Designing a minibinder against a Legionella HEPN AbiU2-like domain-containing protein

Target sequence: MKKPYDMKLITLHQHWLIAEANDRLLKSDLNKSDYEYIASSFEGRFFNPKMTAALIFSMQRVAVTYALIYVVIEGYKQSNFNNVLIDNLLSRSDCVEALRRLRNATFHYQSVPFSPKAVDFILIGDSELWIKEIHQAFKKFFEQELELEKNISEFNKVSNEEYNIFTLLQSKLK

Starting binder: MYKILQRFPGVVLHPDAEVVIVKDDDGKPYLAVRYKGKLYVAPLDDPEKIDLVLDEVQKKIDED

Computed backbone of the complex, before any changes:
Amino acid sequence: MKKPYDMKLITLHQHWLIAEANDRLLKSDLNKSDYEYIASSFEGRFFNPKMTAALIFSMQRVAVTYALIYVVIEGYKQSNFNNVLIDNLLSRSDCVEALRRLRNATFHYQSVPFSPKAVDFILIGDSELWIKEIHQAFKKFFEQELELEKNISEFNKVSNEEYNIFTLLQSKLK
Amino acid sequence: MYKILQRFPGVVLHPDAEVVIVKDDDGKPYLAVRYKGKLYVAPLDDPEKIDLVLDEVQKKIDED
Repeated sequence: MKKPYDMKLITLHQHWLIAEANDRLLKSDLNKSDYEYIASSFEGRFFNPKMTAALIFSMQRVAVTYALIYVVIEGYKQSNFNNVLIDNLLSRSDCVEALRRLRNATFHYQSVPFSPKAVDFILIGDSELWIKEIHQAFKKFFEQELELEKNISEFNKVSNEEYNIFTLLQSKLK
Repeated sequence: MYKILQRFPGVVLHPDAEVVIVKDDDGKPYLAVRYKGKLYVAPLDDPEKIDLVLDEVQKKIDED
């Protein structure tokens, strides 16, 4: 019999996967068509509307990725998970609070184009390293917790009790 | 003296160019492009200077 999964863990992992997907987009080259529409809106206002559009898109990709990582932090704390590496990184209260303000500025209307709240996070100086580290710490956390569930399932299969058809059928389609 | 704070790898001007946010020794942030050993900077809060920097760098790239 397969154990019931931890819904809080699965839900937190789904949020992390969304952040990971956006991080991969951040690292990919911008397709010219991705910013041509925005660039057309900048004609007559900028000497280089295409590059201005590419910069704005890239800054927004960074802000969204960082904001999504904050959502993972929020869910981790609300669900009372414990992990030595994550908890140590979360002791950087300056980074956590500045990231919270960046998340708020990213998903709520701001009256200025370069939000001071996003700049404040960047100005911490080691915040790019810190956020990369906590993103990877969450990856390790999920690999450990999901592999632990897999290892418990495999242990049950090889126990002195015999395999049965229900364990086999439940054990891994998907 | 400038310290790199944030990279933007999705903004590909040229394989040898890098778009970043930096800060100076006083903590003031700039948009910067590094290309062929030069650093082109504009204050992060000055969109007109940012536009001029991007245009200047693009012209240098086109000359090469």

Every structure and outcome here is a computational prediction, and no binding has been measured.

1. The first mutant combines K3R, F8M, V19E and L31N, and predicted affinity falls steeply. The model cannot place it reliably. In the starting design, binder F8 lies against target S58, M59 and V62, while V19 grazes target L55 and L31 rests on it. Putting polar groups beside that leucine may be costly, though no mutation is tested alone. The start remains the reference.

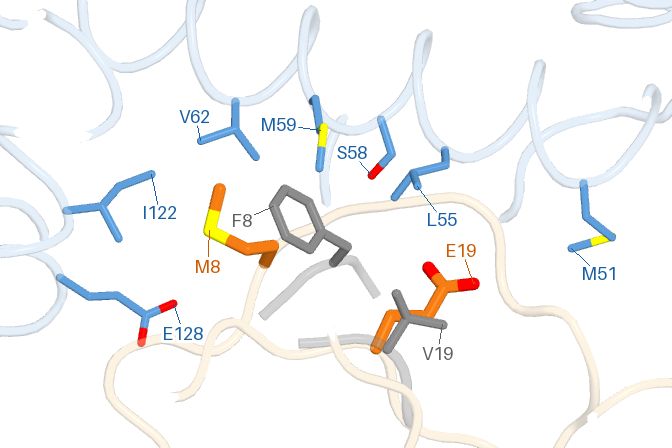
F8M and V19E overlaid on the reference pose near target M51, L55, S58, M59 and V62, with old side chains gray, new ones orange and target residues blue. Throughout, dashed lines are the polar contacts of just the one model drawn; a bond that most other predictions lack is treated as absent in the text.

2. With L5Y, predicted affinity falls. Binder L5, on the first strand, sits against target I122, L123 and G125. The mutant has no dependable pose, so I can only suggest that a rigid aromatic ring fits this patch poorly.

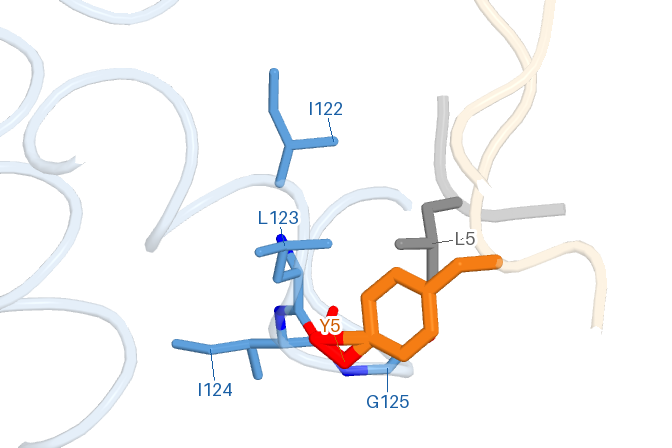
L5Y beside target I122, L123, I124 and G125.

3. P47L raises predicted affinity. The proline in the binder's helix only brushes target F46, whereas leucine meets both F46 and I56, presumably burying more hydrophobic surface. Binder V12 loses touch with target D29, but this mutant becomes the reference.

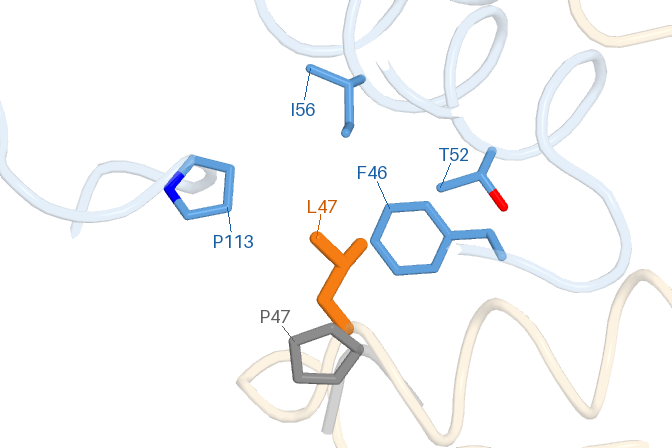
P47L with target F46, T52, I56 and P113.

4. I21L brings a large fall in predicted affinity. Either side chain reaches target I122 from the binder's second strand, but binder Q6 now leaves I122, and R7 loses its backbone hydrogen bond to target E128. Moving the side-chain branch may disturb the first strand, although the contacts hardly explain so large an effect.

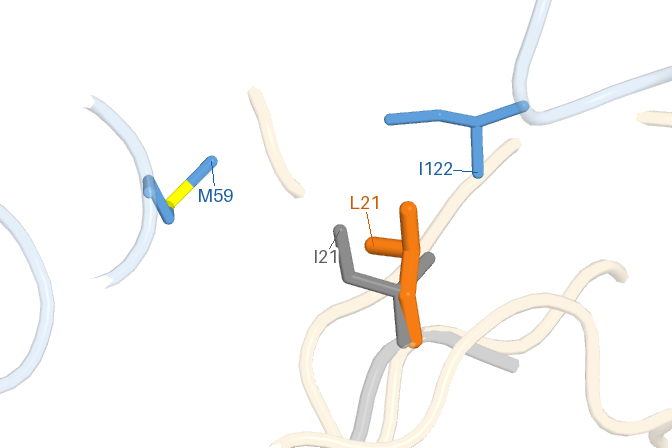
I21L next to target M59 and I122.

5. When Q6K, D51A and L54H are combined, predicted affinity falls sharply. No trustworthy pose emerges. In the reference, binder Q6 hydrogen-bonds to target Y66 and E128, D51 to the backbone of target F47 and N48, and L54 lies against target M51 and T52. Alanine cannot make the aspartate's side-chain bonds, but any of the three mutations could be responsible.

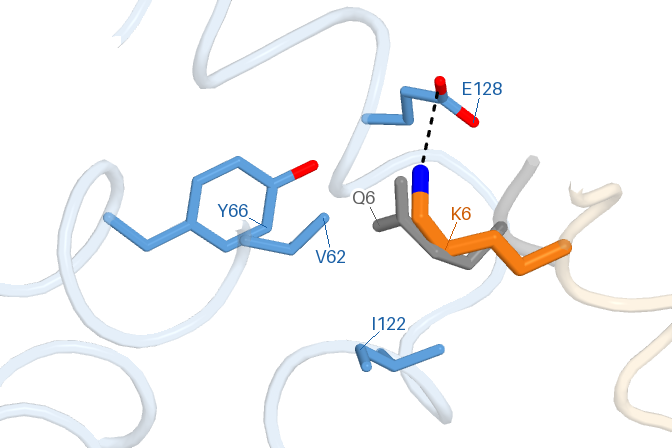
Q6K among target V62, Y66, I122 and E128.

6. Predicted affinity rises with L31F. Both residues contact target L55 from the binder's third strand. Elsewhere, binder I21 gains target F114 and D51 forms a hydrogen bond to target T52, while L5 leaves target G125. The ring may help indirectly by adjusting how the binder sits. This is the new reference.

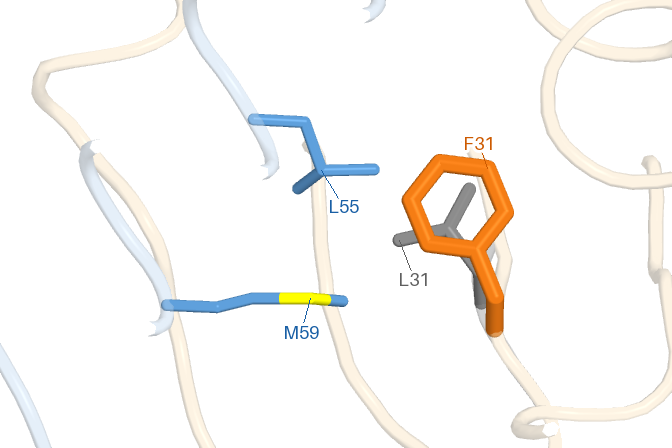
L31F near target L55 and M59.

7. Together, Q6R, G10D, K23M and L52F lower predicted affinity. Binder R6 makes a salt bridge with target E128, D10 makes another with target R61, and M23 settles against target L123. However, binder R7 loses its salt bridge and backbone bond to E128, position 10 loses its backbone bond to target L30, and F52 lets go of target F47. The new charge pairs apparently do not make up for these losses.

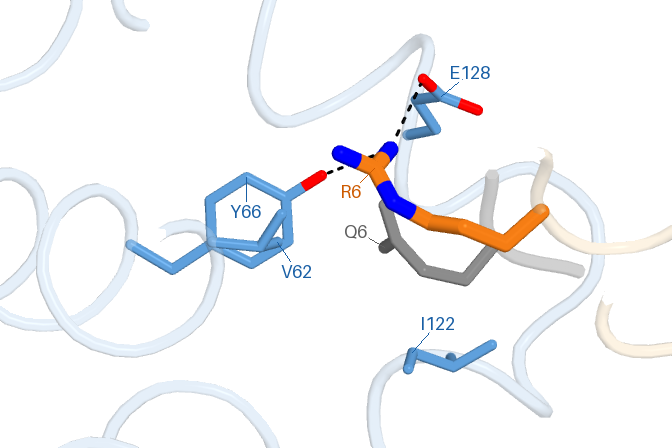
Q6R with target V62, Y66, I122 and E128.

8. For P9L, L13M and L47F, the fall in predicted affinity is large. In the reference, binder P9 touches target K27, L13 touches target M51, and L47 nestles among target F46, I56 and P113. A loosened loop or an oversized ring could be the cause, but the mutant's placement is too uncertain to tell.

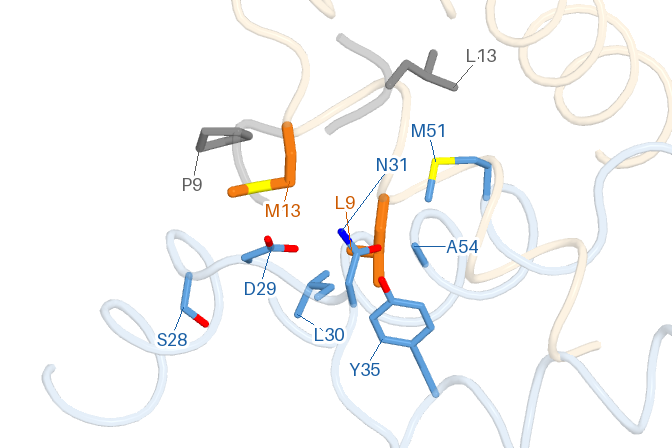
P9L and L13M overlaid on the reference pose near target S28, D29, L30, Y35, M51 and A54.

9. The mutant carrying Q6F, L13E, L52F and L54E falls far below the reference in predicted affinity. It also lacks a reliable pose. Phenylalanine cannot reproduce binder Q6's hydrogen bonds to target Y66 and E128, and the glutamates replace two leucines that cover target M51. Both changes look chemically unfavorable, but their effects cannot be separated.

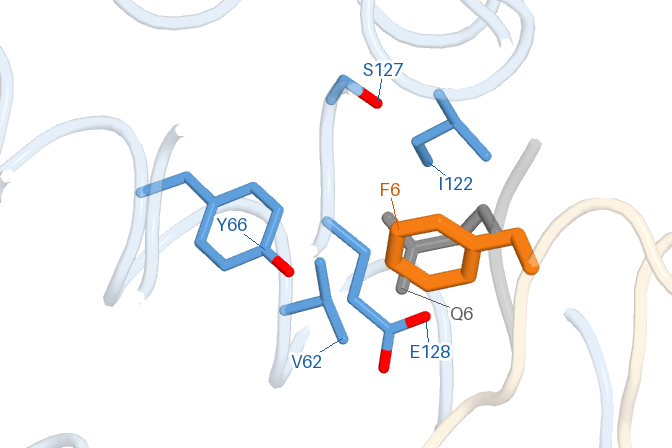
Q6F beside target V62, Y66, I122 and E128.

10. L5Q reduces predicted affinity. The glutamine keeps target L123 but loses I122, and the binder shifts. Binder F8 and P9 now meet I122, while Q6 and R7 lose their hydrogen bonds to the target. A nonpolar residue at position 5 seems to help hold this strand in place.

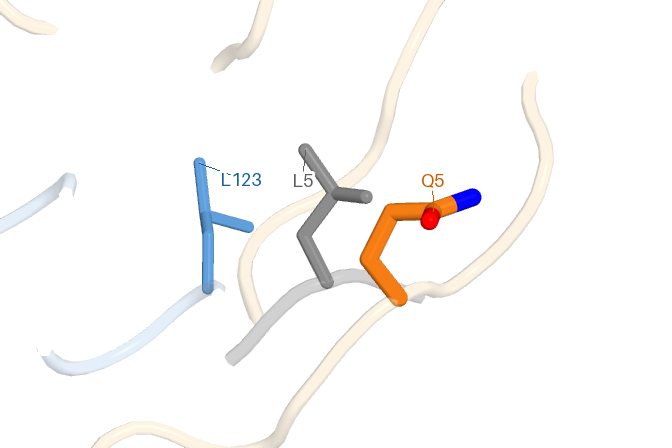
L5Q and target L123, with the reference binder superposed on the mutant's pose.

11. D55S leaves predicted affinity essentially unchanged. The aspartate in the binder's helix leans on target F47, whereas serine only skims target F47 and N48. The carboxylate seems dispensable, and the reference keeps D55.

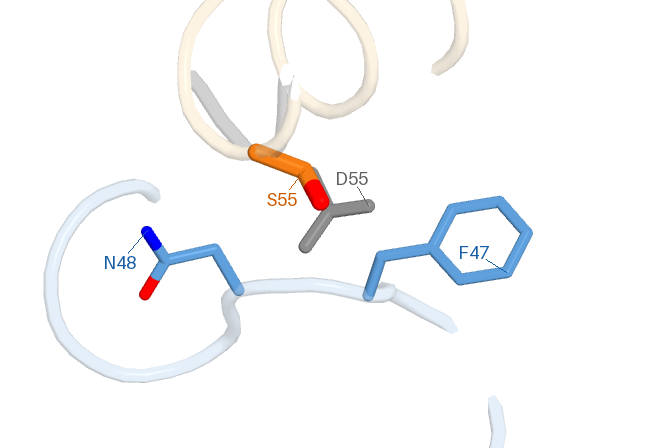
D55S near target F47 and N48.

12. With L5K, predicted affinity falls a long way. Lysine loses target I122 and scarcely reaches L123. As with glutamine, the hydrogen bonds from binder Q6 and R7 disappear, and new contacts from F8 and L44 to target F114 do not compensate. A charge is probably even harder to accommodate on this hydrophobic patch.

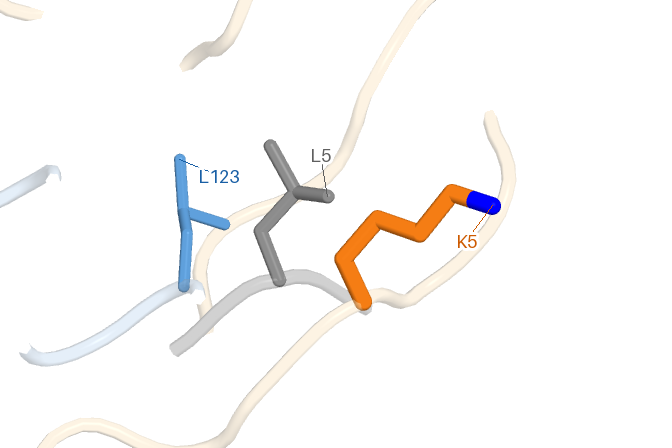
L5K and target L123, with the reference binder superposed on the mutant's pose.

13. L5M makes little difference to predicted affinity. Methionine preserves the contacts with target I122 and L123 and adds G125, while binder K23 gains a hydrogen bond to the L123 backbone. A flexible, nonpolar chain appears to stand in well for leucine, but the reference retains L5.

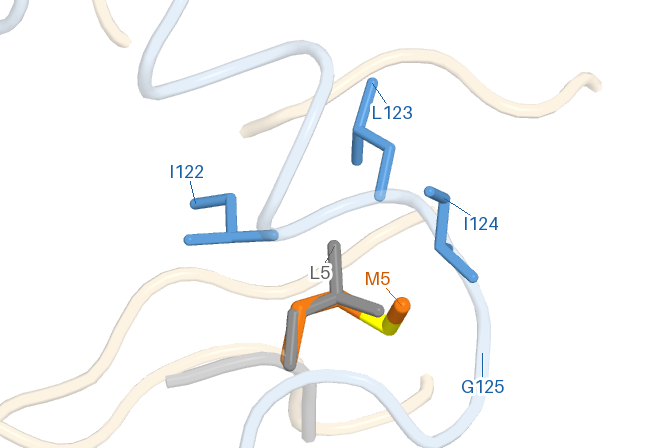
L5M against target I122, L123, I124 and G125.

14. On combining V12I, L54F and D55N, predicted affinity rises. Binder I12, where valine only grazed target M51, contacts target D29 and makes a backbone hydrogen bond to target N31. Binder F54 keeps target M51 and trades T52 for N48 and L55, while N55 stays on target F47. Better coverage of this largely nonpolar surface may explain the gain, though no mutation is isolated. All three enter the reference.

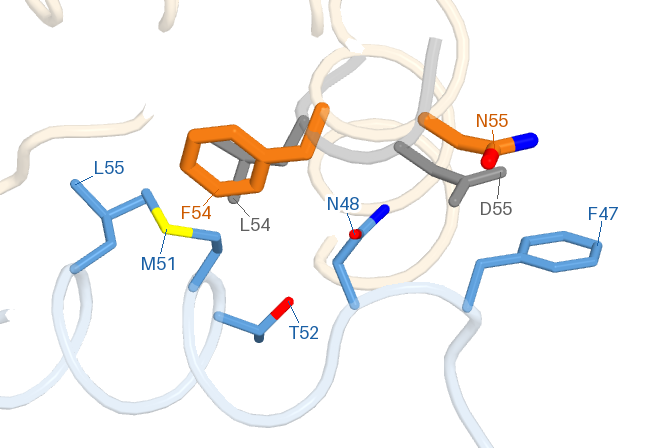
L54F and D55N with target F47, N48, M51, T52 and L55.

15. G10Q, F31V, I50W and D62E together lift predicted affinity. Binder Q10 exchanges glycine's backbone bond to target L30 for hydrogen bonds to the backbone of target L26 and K27. Where I50 met only target L55, W50 spreads across T52, L55, I56, M59 and F114. Binder V31 still touches target L55 and may leave room for the tryptophan, while E62 makes no lasting contact. Q10 and W50 are plausible contributors, but the gain belongs to the set, which becomes the reference.

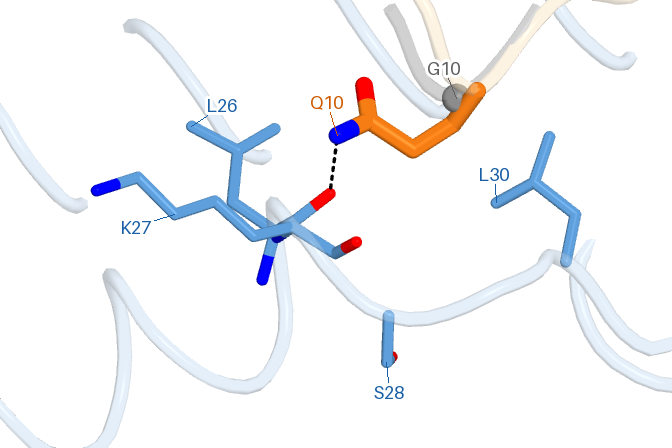
G10Q alongside target L26, K27, S28 and L30.

16. L5V, D51Q and F54Y cause a steep fall in predicted affinity. Binder V5 holds target I122 but loses L123 and G125. Binder Q51 retains the bonds to the target backbone and adds one to T52, yet no longer rests against target F47. Binder Y54 adds target N48 and T52 to M51, while L47 loses target F42. Thinner hydrophobic packing may outweigh the additions, though the cause cannot be assigned to one mutation.

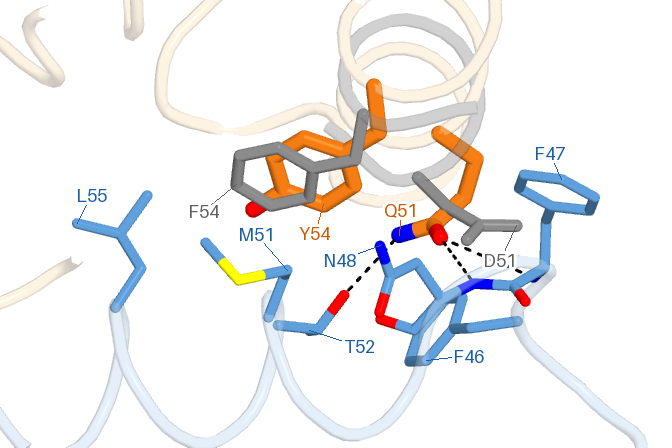
D51Q and F54Y among target F46, F47, N48, M51, T52 and L55.

The best design is mutant 15, which has a confidently modelled interface and much higher predicted affinity than the start. It carries G10Q, V12I, L31V, P47L, I50W, L54F, D55N and D62E.

Final binder: MYKILQRFPQVILHPDAEVVIVKDDDGKPYVAVRYKGKLYVAPLDDLEKWDLVFNEVQKKIEED

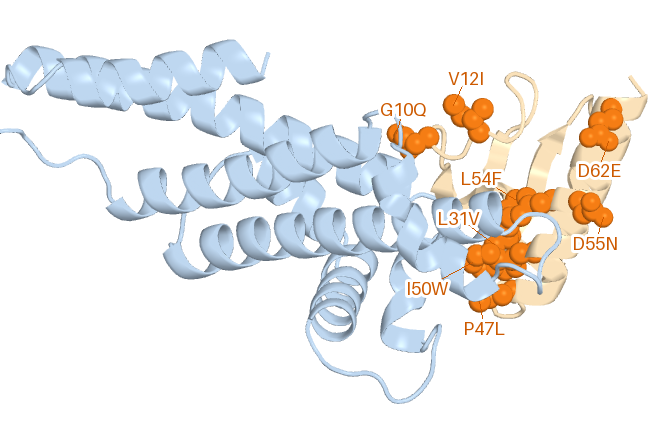
The final complex, with the target pale blue, the binder pale orange and side chains that differ from the start as orange spheres.

The predictions favor broad hydrophobic coverage of this target, held by a few polar anchors. On the binder's first strand, they prefer leucine or methionine at position 5 against target I122 and L123, with Q6 and R7 bonding to target E128 and Q6 also to Y66. Isoleucine is preferred to leucine at binder position 21. In the binder's loop, the best design places F8 against target M59 and V62, Q10 on the backbone of target L26 and K27, and L13 on target M51.

Along the binder's helix, leucine at 47 is favored against target F46 and I56. The aromatic W50 and F54, each introduced with other mutations, cover target L55, M59, F114 and M51, with a nonpolar binder residue 31 also meeting L55. Binder D51 anchors the backbone of target F47 and N48, while position 55 tolerates small polar residues.

The predictions argue against polar, charged or bulky aromatic residues at binder position 5. Less certainly, they disfavor charges facing target M51 and L55, and new salt bridges that come at the expense of existing backbone bonds.